# Reading the Arg4 Site: A Nanobody on Ribosomal Protein uL23

An arginine near the start of the target chain dominates this site: a long, positively charged side chain, sitting on a helix, within reach of several binder loops at once. Around it lie an acidic residue, a greasy helix end and a short strand carrying more positive charge. What should a binder place against such a surface?

The target is the large ribosomal subunit protein uL23 from Endomicrobium trichonymphae, possibly only one domain of it. The binder is a nanobody, a single antibody domain that makes contact mainly through three loops, CDR1, CDR2 and CDR3. Nothing here was measured in a laboratory: a structure prediction model supplies both the structures and the outcomes.

Target sequence: MDIRNIIKRPIVTEKAVLMKEKSNKYTFVVDKSANKFQIKYAVETLFNVKVKSVHTSNCVGKSLKVGRYAAGYRSDWKKAIVKLGKGQEIQLADKV

Starting nanobody sequence: QVQLQESGGGLVQPGGSLRLSCTASESINRFFLMGWYRQISGKERELVARIIRASGKTDYSDSVKGRFTITRDNTKNTVYLQMNSLKRGDTAVYYCNADGFRYYEKEDIWGQGTQVTVSS

In silico complex, binder last:
């Protein structure tokens, strides 16, 4: 629903940068409840690009667990890999 | 950290106009989404208007469509909210918001708010 909260931040690991350079794929942390359709819509709308595909993964957060109750310093998170159409790019904030 | 400074609030009669300004302490180029929210006393903060950097597309809440206009001026690092045909129901604290990325972290910045009071 709220497009502002769907895309949380880019992931810029060495692997993610290679996927961008070789396959025009951008990797984001996204809202855990967001589906592929919502993610596609958010990326296309916010960045004015055409999205060819979206793949998502549920990732385990880094947490300290005590018994069955999670008291972690990070929660689980969702990753999206977004492939753009040819000649499309997202101008993210550069390094400062 | 970037700071947002709102101005232009005040007292106005029904049917009147005000222009709110939100000026950032740094360039706003990295903010892919900027907007205005308001908090009517006793209610949750709600979207008023927002503007998307990449396309210039604007969204308005139904209660302000046709009366309010958001614009963005990157050369002045400022976002404006032109408010026309003001109603008593527009009385609220108005907040500027900016969303972007810095150092690969989400940057979700809010101003301190400016009071708009519509009263006869």
């Amino acid at each position: 629903m709220d497009i502002r909260n769907i895309i949380k931040r880019p992931i810029v690991t060495e692997k993610a940068v290679l996927m961008k350079e070789k396959s025009n794929k951008y990797t984001f942390v996204v809202d855990k409840s967001a589906n592929k359709f919502q993610i596609k819509y958010a990326v296309e709308t916010l960045f004015n690009v055409k999205v060819k595909s979206v793949h998502t993964s549920n990732c385990v957060g880094k947490s300290l667990k005590v018994g069955r109750y999670a008291a972690g310093y990070r929660s689980d998170w969702k990753k999206a890999i977004v492939k753009l159409g040819k000649g499309q790019e997202i101008q993210l904030a550069d390094k400062v | 950290q970037v700071q947002l400074q709102e101005s232009g609030g005040g007292l106005v009669q029904p049917g009147g106009s005000l222009r709110l300004s939100c000026t950032a302490s740094e360039s706003i180029n990295r903010f892919f989404l900027m907007g205005w929210y308001r908090q009517i006393s006793g209610k949750e903060r709600e979207l008023v208007a927002r503007i998307i950097r990449a396309s210039g597309k604007t969204d308005y809440s139904d209660s302000v469509k046709g009366r309010f206009t958001i614009t963005r001026d990157n050369t002045k690092n400022t976002v404006y909210l032109q408010m026309n045909s003001l109603k008593r129901g527009d009385t609220a604290v108005y907040y500027c918001n900016a969303d972007g990325f810095r150092y690969y972290e989400k940057e979700d910045i809010w101003g301190q708010g400016t009071q708009v009071t519509v009263s006869s």

Residues are numbered sequentially along each chain, not by an antibody scheme. At the outset, the binder's Asp99 and Asp108 form salt bridges with the target's Arg4, Arg50 pairs with Asp2, and Phe32 packs on Leu46 and Phe47. Each design below is compared with the incumbent, the best design up to that point. The starting nanobody is the first incumbent.

## Three loops over the Arg4 surface

Is it correct to say that the design with isoleucine 52 to leucine, lysine 57 to arginine, tyrosine 104 to glycine and lysine 106 to arginine outperforms the incumbent in predicted binding of the target?

Correct; it is predicted to outperform it, and it becomes the new incumbent. In CDR2, Ile52 packs on the target's Thr45 and Leu46, while Leu52 keeps only Thr45; residue 57 goes from no steady contact to a light touch on Tyr41 and Thr45. In CDR3, Tyr104 packs on Val12, and Gly104 merely brushes Arg9, Pro10 and Val12. The side chain of Lys106 hydrogen-bonds to the backbone of Arg4; that of Arg106 does so to Arg4, Ile7 and Lys8, despite lying near Arg4's like charge. Phe101 also gains packing on Phe47. Arginine's extra hydrogen-bonding capacity may help, but the mutations come together and none can be credited alone.

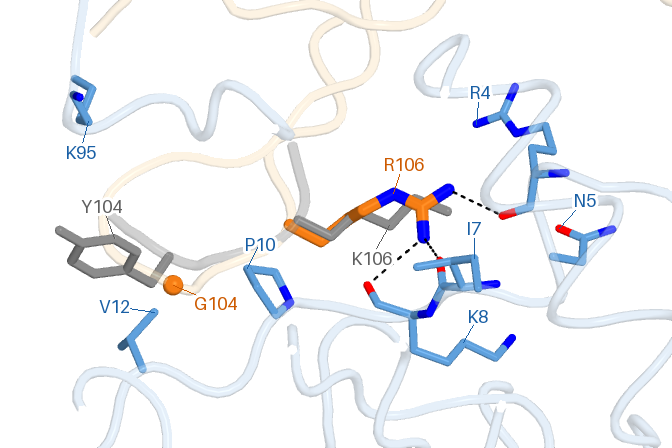
Lysine 106 to arginine and tyrosine 104 to glycine, with target residues Arg4, Ile7, Lys8, Pro10 and Val12 among those drawn; the old side chains are gray, the new ones orange and the target's residues blue. Dashes in these pictures mark polar contacts in a single prediction; the discussion ignores those that don't recur across predictions.

Is the target predicted to be bound less tightly after phenylalanine 32 to tryptophan, serine 55 to glycine, phenylalanine 101 to tyrosine and arginine 106 to tyrosine?

Yes, far less tightly, by the model's prediction, and the incumbent stays. Before the change, Phe32 in CDR1 packs on Leu46 and Phe47, Ser55 in CDR2 packs on Asn48, and Phe101 in CDR3 covers Lys8, Arg9, Pro10 and Phe47. Arg106 holds the backbone of Arg4, Ile7 and Lys8. Afterwards the model settles on no trustworthy placement, so there are no new contacts to read. Tyrosine at 106 lacks arginine's charge and most of its hydrogen-bonding groups, which may contribute, but the mutations cannot be separated.

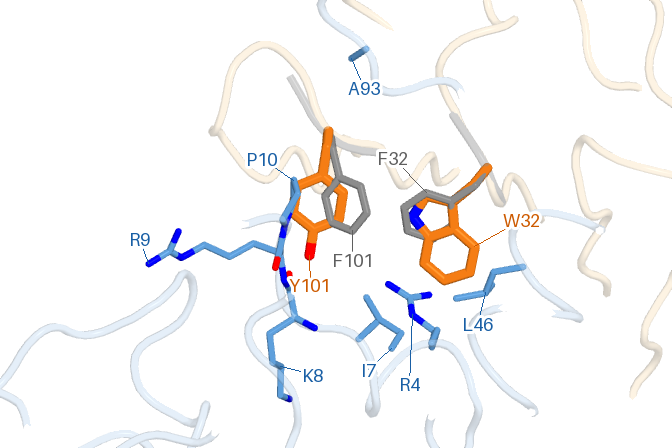
Phenylalanine 101 to tyrosine and phenylalanine 32 to tryptophan, with the variant laid onto the earlier design's pose and target residues including Lys8, Arg9, Pro10 and Leu46.

## The Asp2 corner and the CDR1 core

Does the design with arginine 50 to histidine show enhanced predicted affinity over the incumbent?

No, its predicted affinity is diminished, and the incumbent is kept. Arg50 sits in CDR2 and forms a salt bridge with the target's Asp2. His50 makes no steady contact with the target, and Phe101 loses its packing on Lys8 as well. The likely reason is charge: histidine is shorter than arginine and mostly uncharged at neutral pH, so it is a poor partner for an aspartate.

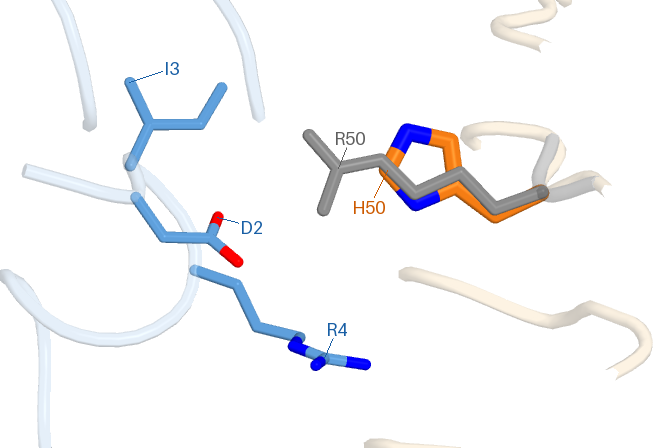
Arginine 50 to histidine, with target residues Asp2, Ile3 and Arg4.

Predict the outcome of methionine 34 to isoleucine on complex formation with the target.

Complex formation is predicted to be favoured, and this design becomes the incumbent. Residue 34 belongs to CDR1 but has no steady contact with the target, either as methionine or as isoleucine. The visible change is next door, where Leu33 gains packing on the target's Leu46. Any benefit is therefore probably indirect, perhaps through the way a differently shaped side chain supports its neighbour. The contacts do not settle the matter.

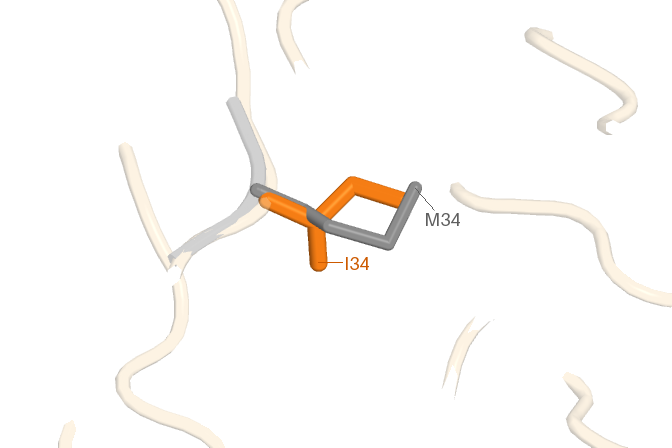
Methionine 34 to isoleucine, with no target residue close enough to be drawn.

## CDR3 between Arg4 and Val12

What is the expected affinity change for the design with arginine 106 to proline?

A decrease, and a large one, according to the model; the incumbent remains. Arg106 in CDR3 uses its side chain to hydrogen-bond to the backbone of the target's Arg4 and Ile7, although its charge lies close to Arg4's own. With Pro106 the model finds no placement it can trust. Proline's side chain has no hydrogen-bonding group, so it cannot replace those bonds, which plausibly explains much of the loss.

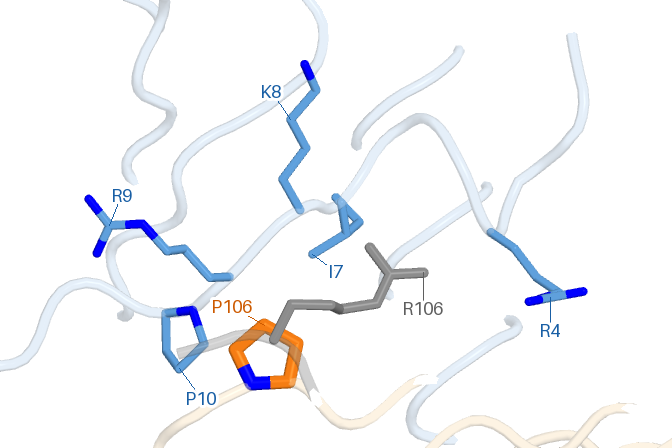
Arginine 106 to proline, with target residues Arg4, Ile7, Lys8, Arg9 and Pro10.

How is the predicted thermodynamic favourability of binding affected by aspartate 108 to tyrosine?

It is predicted to go down, so the incumbent holds its place. Asp108, in CDR3, forms a salt bridge with the target's Arg4. Tyr108 still reaches Arg4, hydrogen-bonding to it and packing on it. Elsewhere Leu52 gains packing on Leu46 and Asp99 gains packing on Arg4, while Leu33 loses Leu46. The contacts look busy, yet the negative charge is gone, and opposite an arginine that may be what counts.

Is it correct to say that the design with glycine 104 to aspartate outperforms the incumbent in predicted binding of the target?

Incorrect; predicted performance is on par, and the incumbent is retained. Gly104 in CDR3 only grazes the target's Arg9, Pro10 and Val12. Asp104 packs on Val12 instead. An acidic side chain gains little from a greasy valine, which may be why the added contact brings no predicted benefit.

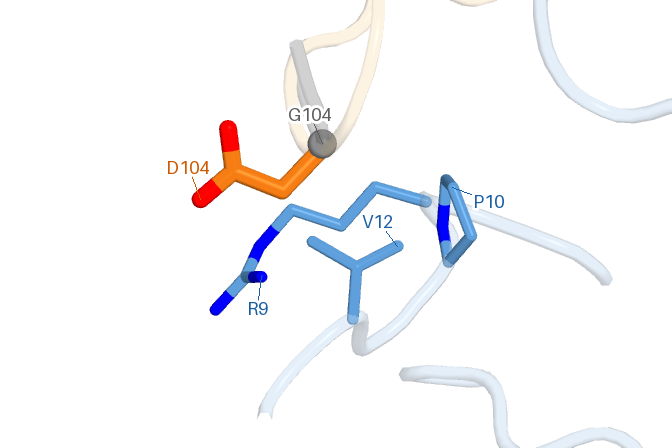
Glycine 104 to aspartate, with target residues Arg9, Pro10 and Val12.

## From the helix end to the strand

Is the target predicted to be bound less tightly after arginine 30 to tyrosine, leucine 33 to isoleucine, serine 55 to arginine and aspartate 99 to serine?

Yes, much less tightly in the prediction; the incumbent stands. In CDR1, Arg30 packs on the target's Asp94 and Leu33 on Arg4 and Leu46. Ser55 in CDR2 packs on Asn48, and Asp99 in CDR3 forms a salt bridge with Arg4. The altered design has no reliably modelled arrangement, so its contacts are unknown. Serine cannot supply aspartate's charge to Arg4, a plausible contribution, though this group of mutations does not isolate it.

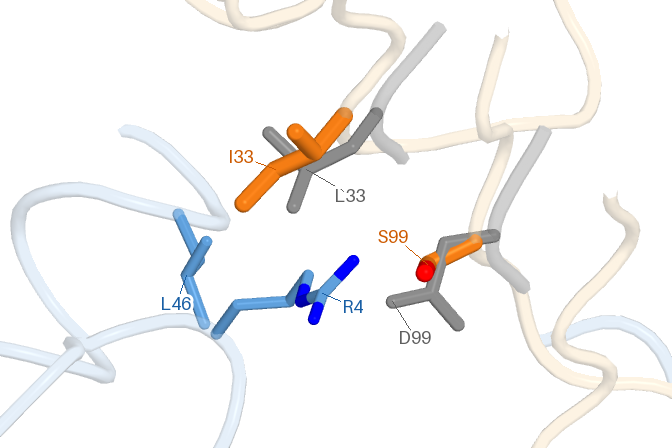
Leucine 33 to isoleucine and aspartate 99 to serine, with target residues Arg4 and Leu46.

Does the design with alanine 54 to leucine show enhanced predicted affinity over the incumbent?

No, the predicted affinity is comparable, and the incumbent is not replaced. Ala54 in CDR2 packs on the target's Phe47 and Asn48. Leu54 keeps Phe47, and its backbone hydrogen-bonds to Asn48. Both side chains are nonpolar and suit a phenylalanine, which probably explains why the exchange is tolerated; the larger one simply earns nothing extra.

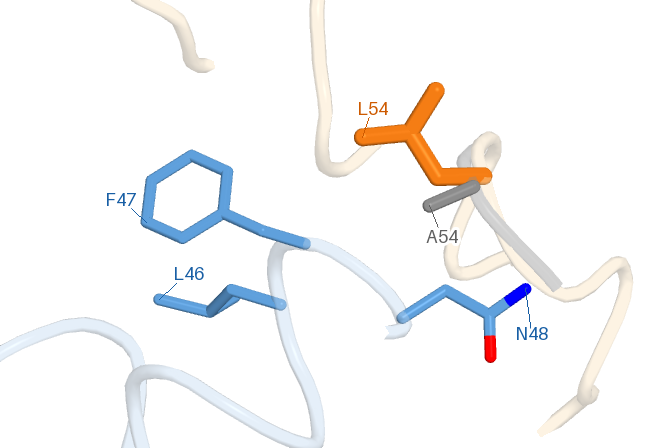
Alanine 54 to leucine, with target residues Leu46, Phe47 and Asn48.

Predict the outcome of isoleucine 34 to methionine, leucine 52 to isoleucine, glycine 104 to tyrosine and arginine 106 to lysine on complex formation with the target.

Complex formation is predicted to be strongly disfavoured, and the incumbent stays. These mutations restore the starting residues at all four positions, leaving Arg57 as the only departure from the starting nanobody. Met34 still makes no steady contact. Ile52 packs on Thr45 and Leu46, where Leu52 has only Thr45, and Tyr104 packs on Val12, Pro10, Leu92 and Ala93, where glycine only grazes the surface. Lys106 keeps the hydrogen bonds to the backbone of Arg4 and Ile7 and packs on Lys8. Arg57 gains a hydrogen bond to Tyr41, and Asp99 packing on Arg4, while Asn97 loses its hydrogen bond to Arg4 and Phe101 its packing on Lys8. On balance the contacts do not explain so large a drop. The lesson is that more contact is not automatically better.

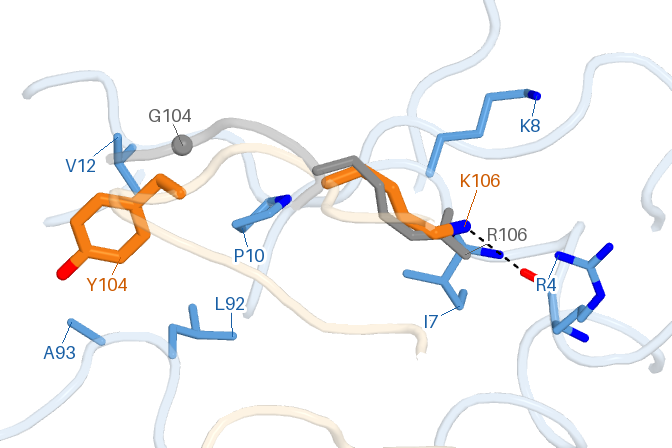
Arginine 106 to lysine and glycine 104 to tyrosine, with target residues including Arg4, Ile7, Lys8, Val12 and Leu92.

## Position 97 and the CDR1 aromatic

What is the expected affinity change for the design with asparagine 97 to glutamine?

An increase, the model predicts, and this design becomes the incumbent. Asn97 in CDR3 hydrogen-bonds to the target's Arg4, whereas Gln97 makes only slight contact with it. Asp99 gains packing on Arg4, and Phe101 loses Lys8. Glutamine is the longer of two similar amides, and it may leave Asp99 better placed beside Arg4. That is a tentative reading, since a hydrogen bond disappears in the process.

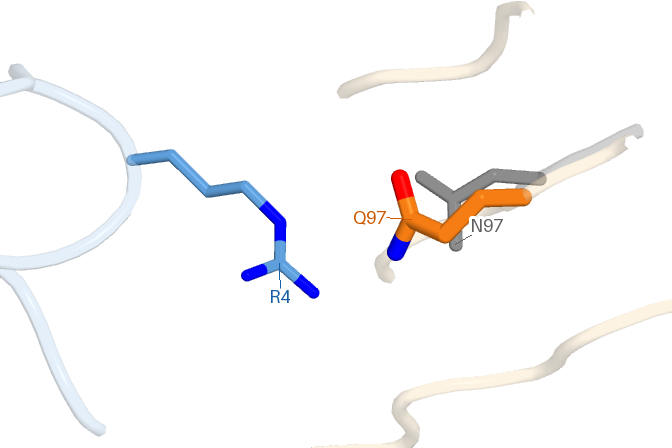
Asparagine 97 to glutamine, with target residue Arg4.

How is the predicted thermodynamic favourability of binding affected by phenylalanine 32 to isoleucine?

It is predicted to go down sharply, leaving the incumbent in place. Phe32 in CDR1 packs on the target's Leu46 and Phe47; Ile32 only skims them. Tyr37 gains a hydrogen bond to Arg4, but Asp99 loses its packing there. Isoleucine is greasy too, so the likely shortfall is size and aromatic surface rather than polarity.

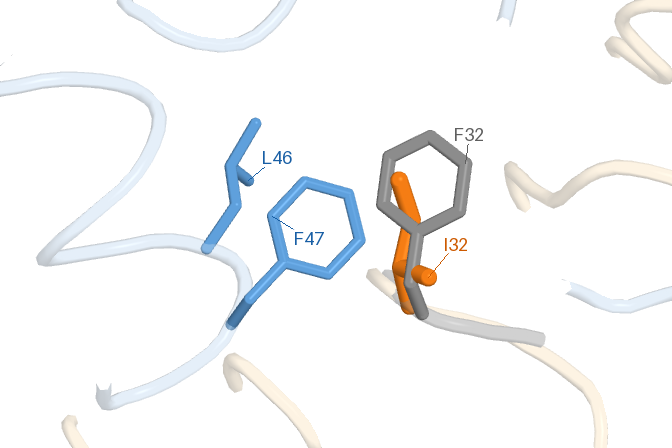
Phenylalanine 32 to isoleucine, with target residues Leu46 and Phe47.

## The Asp94 side and the hydrophobic centre

Is it correct to say that the design with arginine 30 to asparagine, leucine 33 to tyrosine, alanine 54 to glutamate and arginine 102 to tyrosine outperforms the incumbent in predicted binding of the target?

Incorrect; it is predicted to underperform badly, and the incumbent stays. In CDR1, Arg30 lightly touches the target's Asp94 and Leu33 packs on Arg4 and Leu46. Ala54 in CDR2 packs on Phe47 and Asn48, and Arg102 in CDR3 forms a salt bridge with Asp94. The model offers no dependable pose for the new side chains. Glutamate would set a charge against greasy Phe47, a possible problem, but the blame cannot be divided among the mutations here.

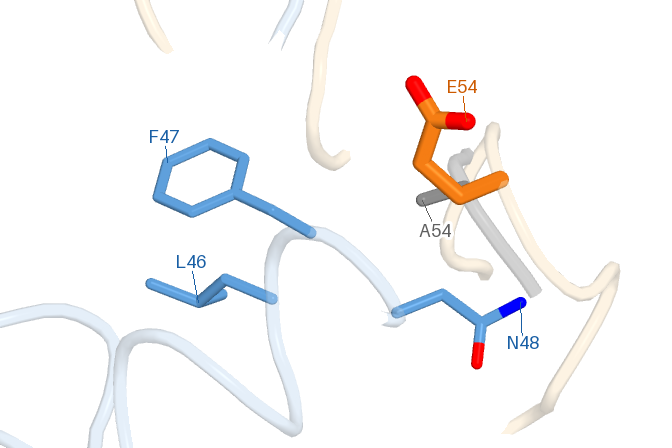
Alanine 54 to glutamate, with the variant laid onto the earlier design's pose and target residues Leu46, Phe47 and Asn48.

Is the target predicted to be bound less tightly after arginine 30 to lysine, phenylalanine 32 to leucine, glutamine 97 to leucine and arginine 102 to glutamate?

Yes, far less tightly as modelled, so the incumbent is unchanged. Lys30 loses Arg30's light touch on the target's Asp94. Leu32 keeps Phe47 but not Leu46, and Leu33 loses Leu46 too. Leu97 packs on Arg4, which Gln97 only brushes. Glu102 abandons the salt bridge that Arg102 makes with Asp94. Tyr37 gains hydrogen bonds to Asp2 and Arg4, and Phe101 gains packing on Lys8. Glutamate carries the same charge as Asp94, so repulsion is a reasonable suspect, though not an isolated one.

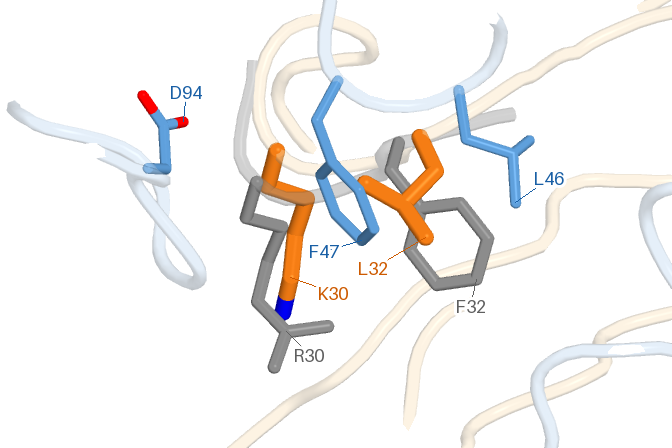
Phenylalanine 32 to leucine and arginine 30 to lysine, with target residues Leu46, Phe47 and Asp94.

Does the design with leucine 33 to tyrosine show enhanced predicted affinity over the incumbent?

No, predicted affinity is greatly diminished, and the incumbent remains. Leu33 in CDR1 packs on the target's Arg4 and Leu46. With Tyr33 no confident arrangement emerges. Tyrosine is bulkier and carries a polar hydroxyl, so it probably fits poorly where a compact, greasy leucine sits. This mutation alone is enough for a large predicted loss, so it could also account for much of the earlier predicted drop in the group that included it.

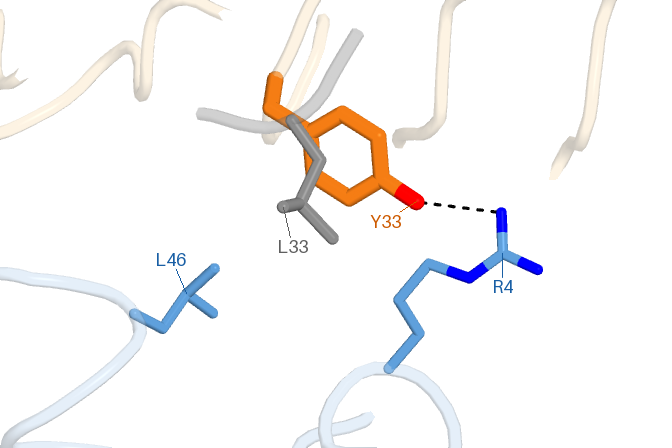
Leucine 33 to tyrosine, with target residues Arg4 and Leu46.

## Asp108 and the loops around it

Predict the outcome of aspartate 108 to glutamine on complex formation with the target.

Complex formation is predicted to be disfavoured, and the incumbent is kept. Asp108 forms a salt bridge with the target's Arg4; Gln108 scarcely reaches it. Gln97 gains a hydrogen bond to Arg4, but Asp99 loses its packing there. Glutamine is polar yet uncharged, and, as with tyrosine at this position, the missing negative charge is the likeliest cause.

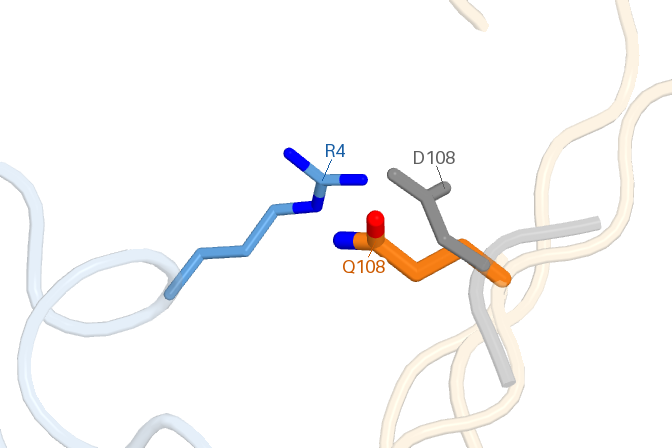
Aspartate 108 to glutamine, with target residue Arg4.

What is the expected affinity change for the design with serine 55 to isoleucine, arginine 57 to threonine, arginine 102 to lysine and glutamate 105 to aspartate?

A large decrease is predicted, and the incumbent stays. In CDR2, Ser55 packs on the target's Asn48 and Arg57 lightly touches Tyr41 and Thr45. In CDR3, Arg102 forms a salt bridge with Asp94 and Glu105 grazes Arg9. The new side chains have no trustworthy placement. Isoleucine offers nothing polar to Asn48, which may hurt, but the source of the loss stays open.

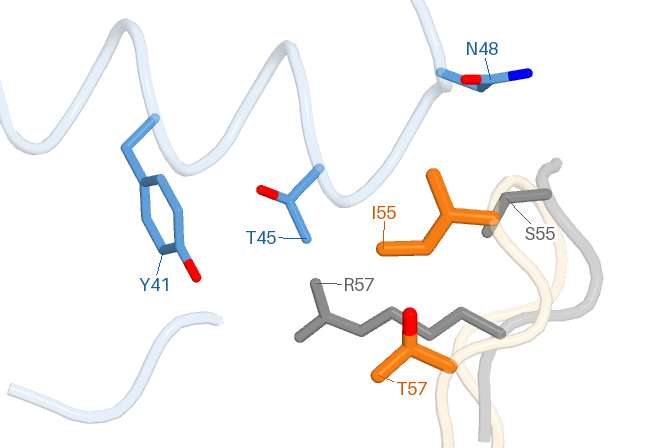
Serine 55 to isoleucine and arginine 57 to threonine, with target residues Tyr41, Thr45 and Asn48.

How is the predicted thermodynamic favourability of binding affected by leucine 52 to tyrosine, alanine 54 to leucine, phenylalanine 101 to valine and aspartate 108 to glutamate?

It is predicted to fall steeply, and the incumbent survives. Leu52 packs on the target's Thr45, Ala54 on Phe47 and Asn48, and Phe101 on Arg9, Pro10, Phe47 and Leu92, while Asp108 pairs with Arg4. No credible pose replaces these contacts. Leucine at 54 is tolerated by itself, so suspicion shifts to the others. Valine is much smaller than phenylalanine and may leave the surface near Pro10 and Leu92 poorly covered.

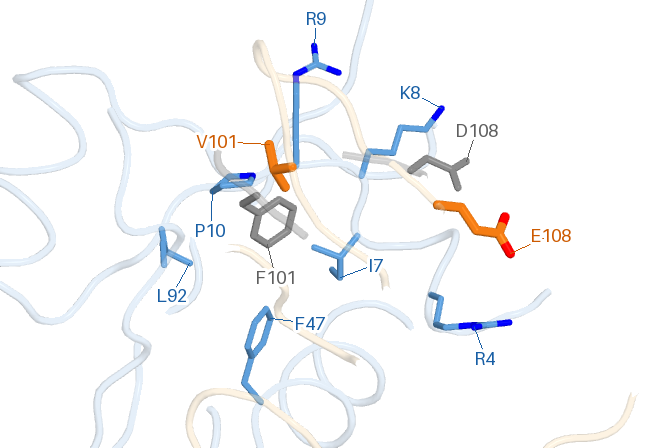
Phenylalanine 101 to valine and aspartate 108 to glutamate, with target residues including Arg4, Arg9, Pro10, Phe47 and Leu92.

Is it correct to say that the design with phenylalanine 32 to tyrosine, leucine 52 to aspartate, aspartate 99 to arginine and glycine 104 to valine outperforms the incumbent in predicted binding of the target?

Incorrect; the model has it underperforming by a wide margin, and the incumbent stands. Phe32 packs on the target's Leu46 and Phe47, Leu52 on Thr45, and Gly104 grazes Arg9, Pro10 and Val12. Asp99 both packs on Arg4 and forms a salt bridge with it. The variant yields no pose worth interpreting. Arginine at 99 would bring positive charge towards Arg4, where attraction had been, a likely but unisolated contributor.

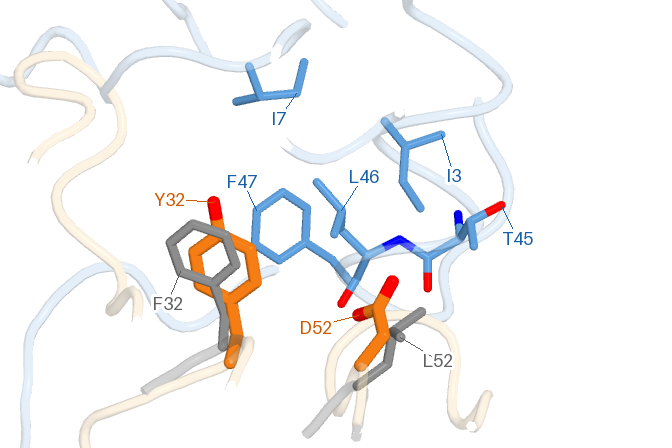
Phenylalanine 32 to tyrosine and leucine 52 to aspartate, with the variant laid onto the earlier design's pose and target residues Ile3, Ile7, Thr45, Leu46 and Phe47.

## The resulting complex

The overall best is the design that entered with asparagine 97 to glutamine. Relative to the starting nanobody it carries Ile34, Leu52, Arg57, Gln97, Gly104 and Arg106. It is predicted to bind far better than the start, though the model is only moderately confident in its interface.

Final nanobody sequence: QVQLQESGGGLVQPGGSLRLSCTASESINRFFLIGWYRQISGKERELVARILRASGRTDYSDSVKGRFTITRDNTKNTVYLQMNSLKRGDTAVYYCQADGFRYGEREDIWGQGTQVTVSS

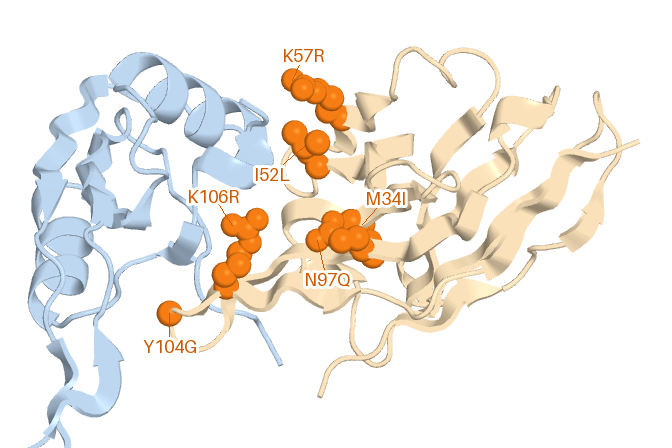
The whole final complex, with the target in pale blue, the binder in pale orange and the side chains that differ from the start as orange spheres.

## What this target wants from a binder

The predictions favor negative charge facing the target's Arg4. At position 108, aspartate does better than tyrosine or glutamine, even though tyrosine keeps contact. Asp99 appears to share this role, but its replacements were only tried in groups. Positive charge suits the acidic spots: Arg50 opposite Asp2, where histidine is worse, and probably Arg102 opposite Asp94, where the evidence is again grouped.

The helix end favors greasy side chains of the right size. Phenylalanine at 32 is predicted to be far better than isoleucine, and leucine at 33 far better than tyrosine. Position 54 accepts alanine or leucine equally. Phe101 spans Arg9, Pro10, Phe47 and Leu92 and seems worth keeping, though no mutation there stands alone.

Arginine at 106 is favored over proline, with its side chain bonded to the target's backbone. Its advantage over lysine is less certain, because those exchanges came with others. Position 104 accepts glycine or aspartate, so filling that space is not essential. Isoleucine at 34 and glutamine at 97 are favored for reasons the contacts only partly reveal.

What the predictions advise against, then, is removing the charge opposite Arg4 or Asp2, shrinking the aromatic at 32, and putting tyrosine at 33 or proline at 106. It is also unwise to judge a design by how much it touches: some predicted losses come with added contacts, and some predicted gains with fewer.